Shaping a nanobody against a SnoaL-like protein

The site on this target, a SnoaL-like domain-containing protein from Actinomycetes, mixes leucines and phenylalanines with histidines and charged side chains. The chemical problem is to cover such a surface while making up for the water that its polar groups lose. All structures and binding effects described here come from computation rather than measurement.

Target sequence: MTTLEQRLQRLEDLEAIRALDAKYCRVLDDGEWAALVDLFTSDGEFIGLSRARGHEELLAFFSGLAEGGLTAFWHHVTNLEIDLDGDTASVRSFLWQPCVLHGVPHVAAGRYRDTVTRAGGRWRYRTKQVLFHYFAPLSEGWGDGVFTLDAARATHPRHQ

Starting nanobody: EVQLVESGGGLVKPGGSLRLSCAASGFTLGSSAMAWFRQAPGKEREFVSAIDIFGKTEYADSVKGRFTISRDNAKNSLYLQMNSLRAEDTAVYYCAAKRALGIDITPENVDVWGQGTLVTVSS

Structure prediction before any mutation:
Amino acid sequence: MTTLEQRLQRLEDLEAIRALDAKYCRVLDDGEWAALVDLFTSDGEFIGLSRARGHEELLAFFSGLAEGGLTAFWHHVTNLEIDLDGDTASVRSFLWQPCVLHGVPHVAAGRYRDTVTRAGGRWRYRTKQVLFHYFAPLSEGWGDGVFTLDAARATHPRHQ
Amino acid sequence: EVQLVESGGGLVKPGGSLRLSCAASGFTLGSSAMAWFRQAPGKEREFVSAIDIFGKTEYADSVKGRFTISRDNAKNSLYLQMNSLRAEDTAVYYCAAKRALGIDITPENVDVWGQGTLVTVSS
Repeated sequence: MTTLEQRLQRLEDLEAIRALDAKYCRVLDDGEWAALVDLFTSDGEFIGLSRARGHEELLAFFSGLAEGGLTAFWHHVTNLEIDLDGDTASVRSFLWQPCVLHGVPHVAAGRYRDTVTRAGGRWRYRTKQVLFHYFAPLSEGWGDGVFTLDAARATHPRHQ
Repeated sequence: EVQLVESGGGLVKPGGSLRLSCAASGFTLGSSAMAWFRQAPGKEREFVSAIDIFGKTEYADSVKGRFTISRDNAKNSLYLQMNSLRAEDTAVYYCAAKRALGIDITPENVDVWGQGTLVTVSS
């Protein structure tokens, strides 16, 4: 049996983790690189279009995106599943990201698999990992066999 | 239809140079992780070089300093400049694309393979 205080702490932690993801998307999309990097632990790691570990590498990667040709993007994160365990949590979510790469409108669809930790009353990413299932020019559209019922069943086996 | 077609292989003497080309059709090469792999007779297919969507390159230790990967997004083509060729570079060279991003390209996660082009380094 959990106390009222434990139940409240759990709800506050869940809301704080959702707020962390929302702030991540905003500061990333607005190019607030110092604020973005501060959302990671000192040894935090981003695994996605590149791999970066620690604040120096994270800052270099994110602040270099425009020079690399990724000049605009809008991160829409939804379907958060938070597995909270004390002062750590696993977070899974969906990403929908219109963006501009090499001057060409693109669309990306992917999944996050994150680990977050609370220290000093504040939640931060220890690991933020994204896998893009689709990343292509908007004009290309989706290929055959993407987003079919058979593809969805292959990636999400039925539960009894 | 999604396709990769390699060209530029041939016979070359040790110390010589070749330039391999790979033309992509049915998808945008600049939006994919691209790589070259090679397979010598009786051996496993091995990593040679990769280039990501930002132009960041990687090389196997055995080719670093001798091979240069590049791409031309306007021509939807990938290249491998091979200099100071050695007998051990003899292999079939494959162009590869991984359209799902976020993990290093490996033979197991490649989405599109080319048919390969033979490079023979022989006196």

Residues are numbered sequentially along each chain, not by an antibody scheme. Each round changes the template, meaning the best design so far.

At the start, the binder's T28 and S31 in CDR1 hydrogen-bond to target E140 and H106, respectively. Its I53 and F54 in CDR2 and L101 in CDR3 gather around target L49.

1. Q: What happens with F27M in CDR1 and G102A in CDR3?

A: Computed binding holds about steady. Binder residue 27 grazes target E140 either way. A102 loses the glycine's faint contacts with target I47, G48, V130 and L131, and binder L101 loses its backbone hydrogen bond to target F132. The contacts do not explain why this costs so little. The template stays.

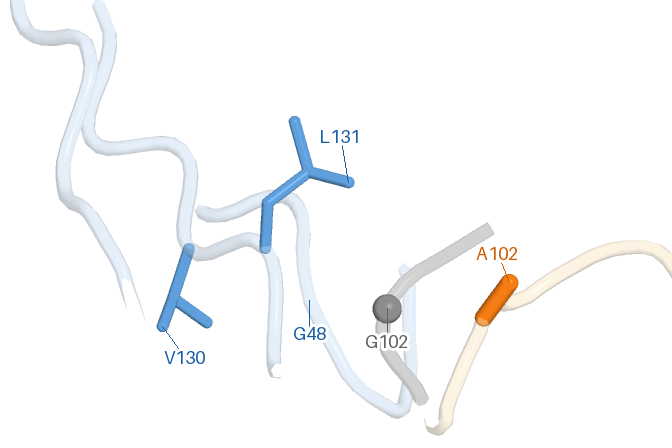
G102A beside target G48, V130 and L131, with the old side chain gray, the new one orange and target residues blue. Dashes in these pictures mark polar contacts in a single prediction; the text counts only contacts that most of the models share.

2. Q: How does F54Y in CDR2 fare?

A: It ranks worse. The phenylalanine lies against target L49, L65, G68 and L70, whereas the tyrosine design cannot be placed reliably. Its added hydroxyl may be costly to bury among leucines.

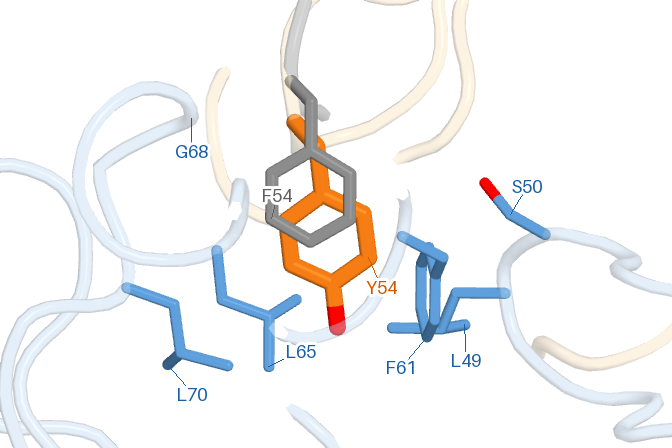
F54Y with target L49, S50, F61, L65, G68 and L70.

3. Q: What does F54N do at the same spot?

A: Computed binding goes down sharply. No dependable pose emerges, so the new contacts are unknown. A small polar amide is presumably a poor substitute for the ring on this greasy patch.

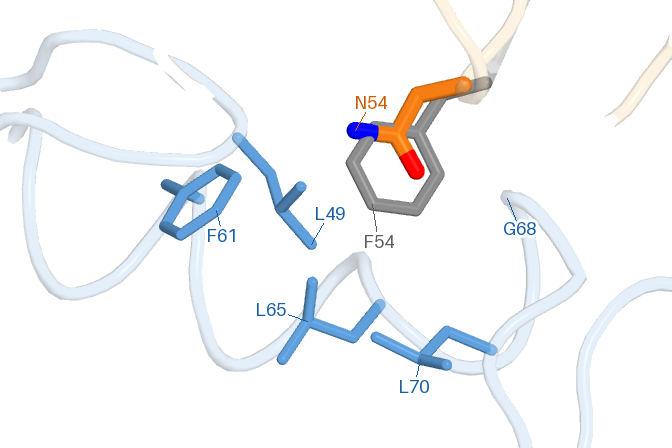
F54N, laid onto the earlier design's pose, with target L49, F61, L65, G68 and L70.

4. Q: What follows from G102D, which adds a charge to CDR3?

A: The ranking is about the same. Where glycine only brushed the surface, aspartate rests against target L131. The pose shifts, and binder D111 forms a salt bridge with target R153. These gains bring no clear advantage, and the change is left behind.

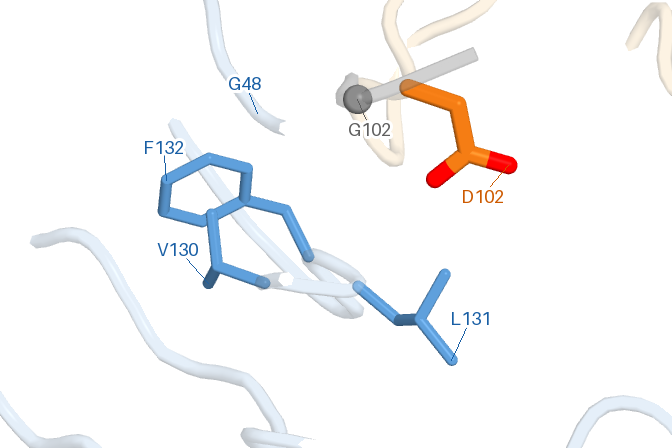
G102D near target G48, V130, L131 and F132.

5. Q: Back in CDR2, what about F54S?

A: The design ranks worse, and its placement is uncertain. Serine is small and polar, and probably cannot replace the ring's packing against the target's leucines.

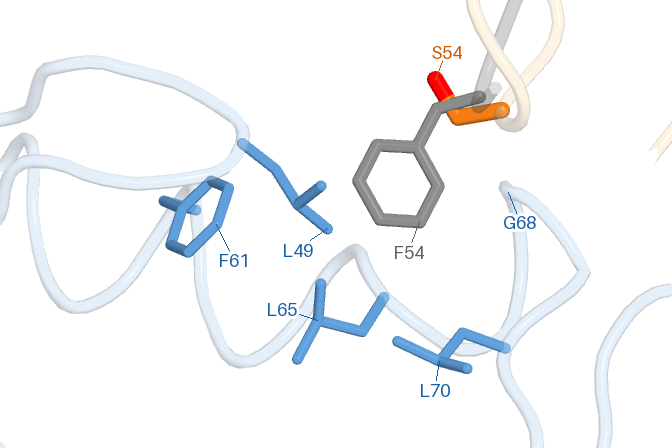
F54S with target L49, F61, L65, G68 and L70.

6. Q: And how does F54V compare?

A: Computed binding is essentially unchanged, so the template keeps F54. Valine still meets target G68 and L70 but no longer L49 or L65, while binder N73 gains a hydrogen bond to target H102. A smaller side chain seems tolerable here if it is nonpolar.

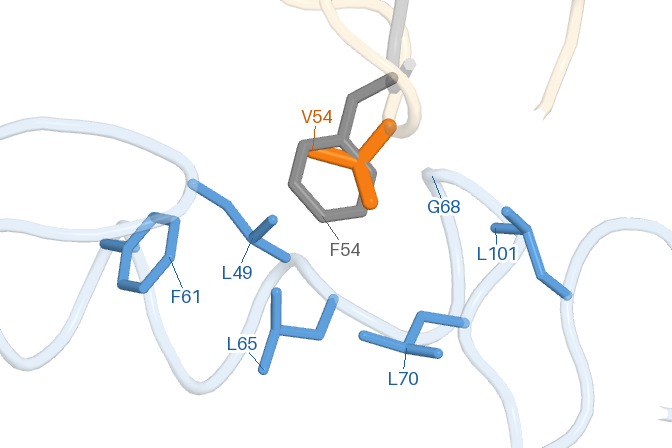
F54V with target L49, F61, L65, G68, L70 and L101.

7. Q: What is the effect of S31N in CDR1?

A: It ranks far worse. The serine hydrogen-bonds to target H106, and with asparagine there is no trustworthy pose. The larger amide may fit poorly where a short hydroxyl sat.

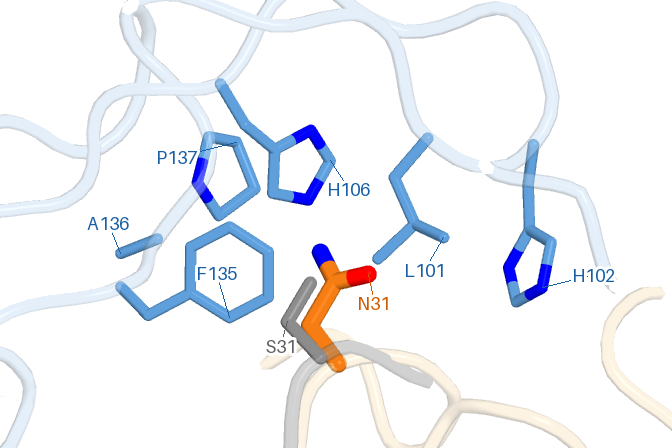
S31N among target L101, H102, H106, F135, A136 and P137.

8. Q: What comes of F54L in CDR2?

A: Computed binding goes up, and this design becomes the template. Leucine keeps target L49, G68 and L70 and trades L65 for F61. Elsewhere, binder K56 gains a hydrogen bond to target S50, and binder R99 meets target V146. Longer than valine and more pliable than phenylalanine, leucine plausibly follows this nonpolar surface more closely.

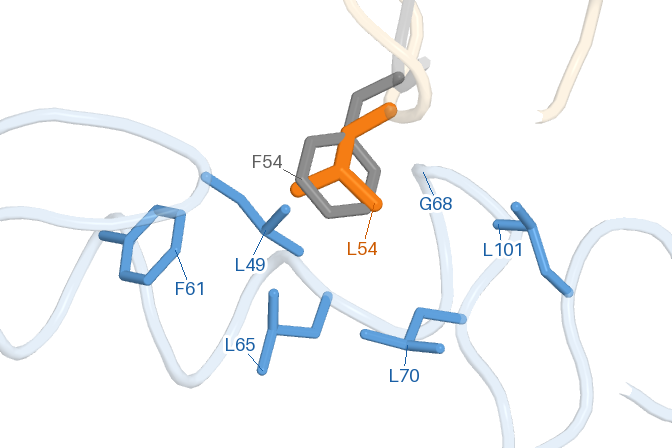
F54L with target L49, F61, L65, G68, L70 and L101.

9. Q: How does the binder respond to L101P in CDR3?

A: It ranks better, and P101 is carried forward. Proline retains contact with target L49 and F135 but gives up F132, including the backbone hydrogen bond. The pose shifts, and binder I103 now lies against target I47 and S50 and makes a backbone hydrogen bond with G48. Proline's constrained backbone may favor this arrangement of the loop.

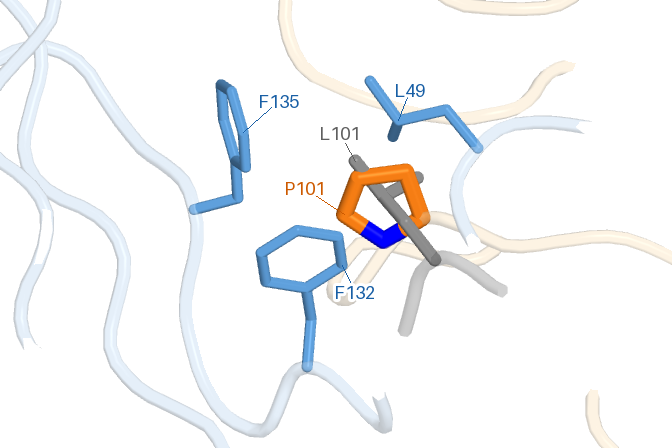
Binder L101P beside target L49, F132 and F135.

10. Q: What do F27R in CDR1 and D52I in CDR2 do together?

A: Computed binding goes down steeply. Binder F27 only skimmed target E140, as D52 did target L49, and the variant has no reliable pose. Such light contacts do not explain the drop, and neither change can be singled out.

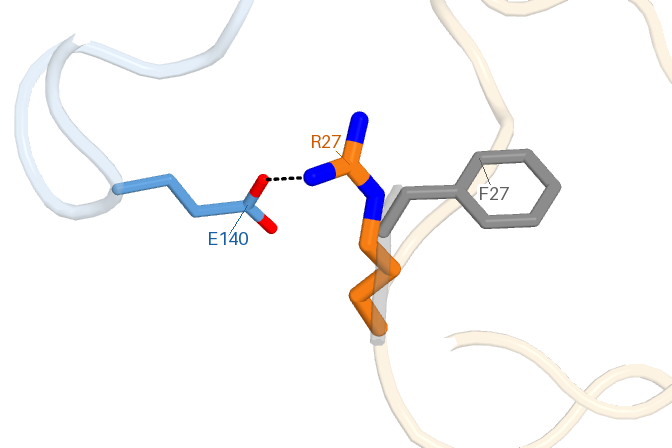
F27R beside target E140.

11. Q: What about D52G alone?

A: The ranking hardly moves, and the template keeps D52. Glycine loses the aspartate's marginal contact with target L49, suggesting that this side chain adds little to the interface.

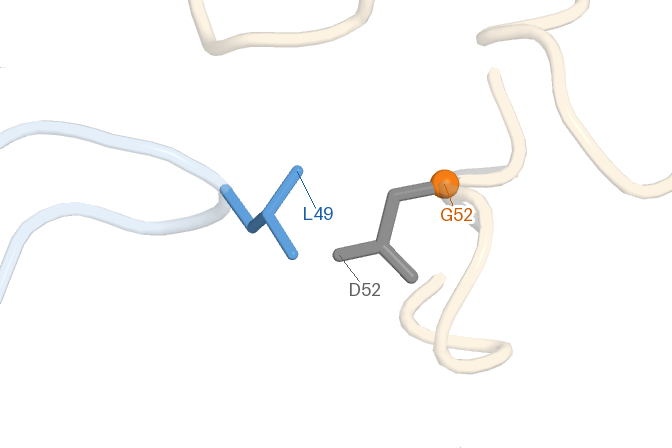
D52G beside target L49.

12. Q: Where do G30Y in CDR1 and G55S in CDR2 lead?

A: The pair ranks better, and both join the template. Binder G30 was just within reach of target L101 and H102, whereas tyrosine settles against H102. Binder residue 55, previously without a steady partner, now lightly touches target G68 and H102, and binder L54 adds target L65. The extra packing may explain the gain, but the two changes cannot be credited separately.

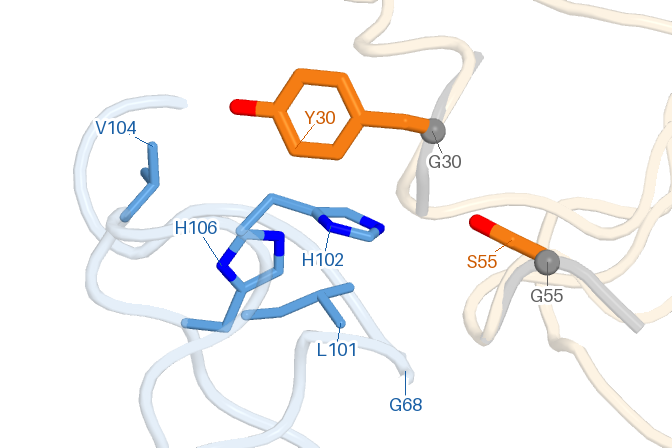
G30Y and G55S with target G68, L101, H102, V104 and H106.

13. Q: What results from F27T in CDR1 with A100G in CDR3?

A: This design ranks far worse. Residue 27 still grazes target E140, but glycine loses the alanine's contact with target H133. Binder I103 also lets go of target I47 and G48, and the salt bridge from binder D104 to target R51 disappears. Glycine may loosen CDR3, although F27T could contribute too.

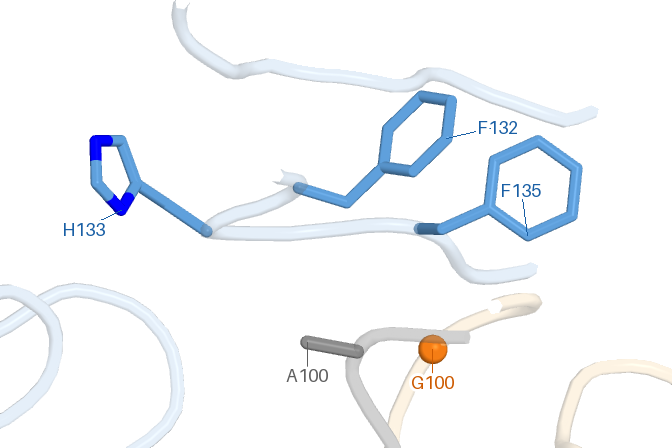
A100G near target F132, H133 and F135.

14. Q: What if P101L returns leucine to the binder's CDR3?

A: Computed binding goes down, so proline stays. Leucine regains its packing and backbone bond with target F132, but binder A100 loses target H133, and binder I103 loses target I47 and G48. As in round 9, the contacts that accompany proline appear to be worth more than those with F132.

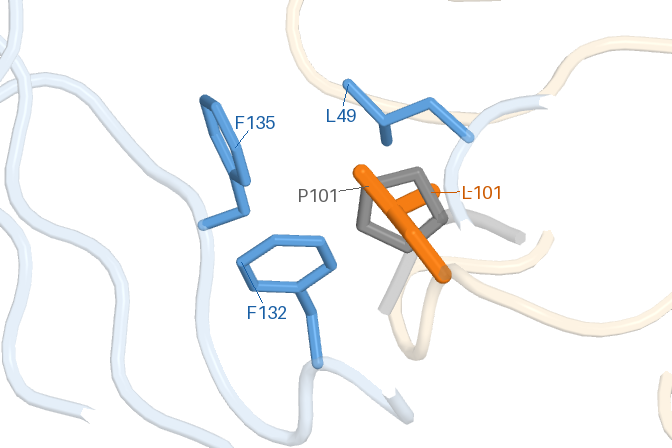
P101L beside target L49, F132 and F135.

15. Q: How do T28Y and S31N fare together in CDR1?

A: They rank far worse. Tyrosine lies against target P137 and E140 but lacks the hydrogen bonds that threonine's side chain and backbone made to E140. Binder N31 keeps a bond to target H106. Binder Y30 and P101 gain contacts with target H106 and F132, respectively, while binder A100 loses target H133. The lost hydrogen bonds may matter, but S31N alone ranks far worse in round 7, so the drop cannot be pinned on T28Y.

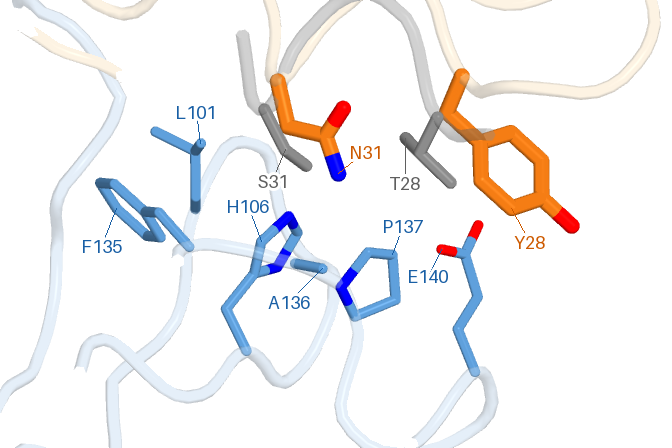
S31N and T28Y with target L101, H106, F135, A136, P137 and E140.

The best design overall is the template from round 12, carrying G30Y, F54L, G55S and L101P. It ranks far better than the start, and its interface is predicted with confidence.

Final nanobody: EVQLVESGGGLVKPGGSLRLSCAASGFTLYSSAMAWFRQAPGKEREFVSAIDILSKTEYADSVKGRFTISRDNAKNSLYLQMNSLRAEDTAVYYCAAKRAPGIDITPENVDVWGQGTLVTVSS

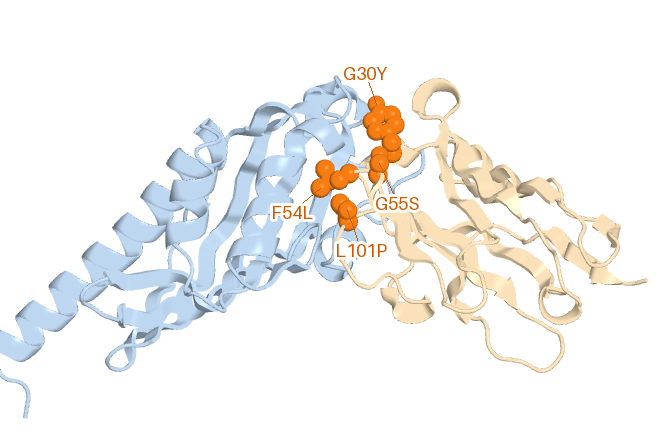
The final complex, with the target pale blue, the binder pale orange and side chains that differ from the start as orange spheres.

For this target, the predictions favor a nonpolar center around its L49, built from binder I53, L54 and P101. Leucine does best of the residues tried at 54, where it also reaches target F61, L65, G68 and L70. In CDR3 they favor proline at 101, accompanied by alanine at 100 against target H133, isoleucine at 103 with its backbone bonded to target G48, and aspartate at 104 paired with target R51.

Around that center, the favored design keeps short hydroxyl side chains at 28 and 31 for target E140 and H106, and takes Y30 and S55 as a pair. Target H102 meets binder Y30 and hydrogen-bonds with the binder's I53 backbone and framework R71. The predictions argue against polar groups at 54 and asparagine at 31, and against the combinations F27R with D52I and F27T with A100G.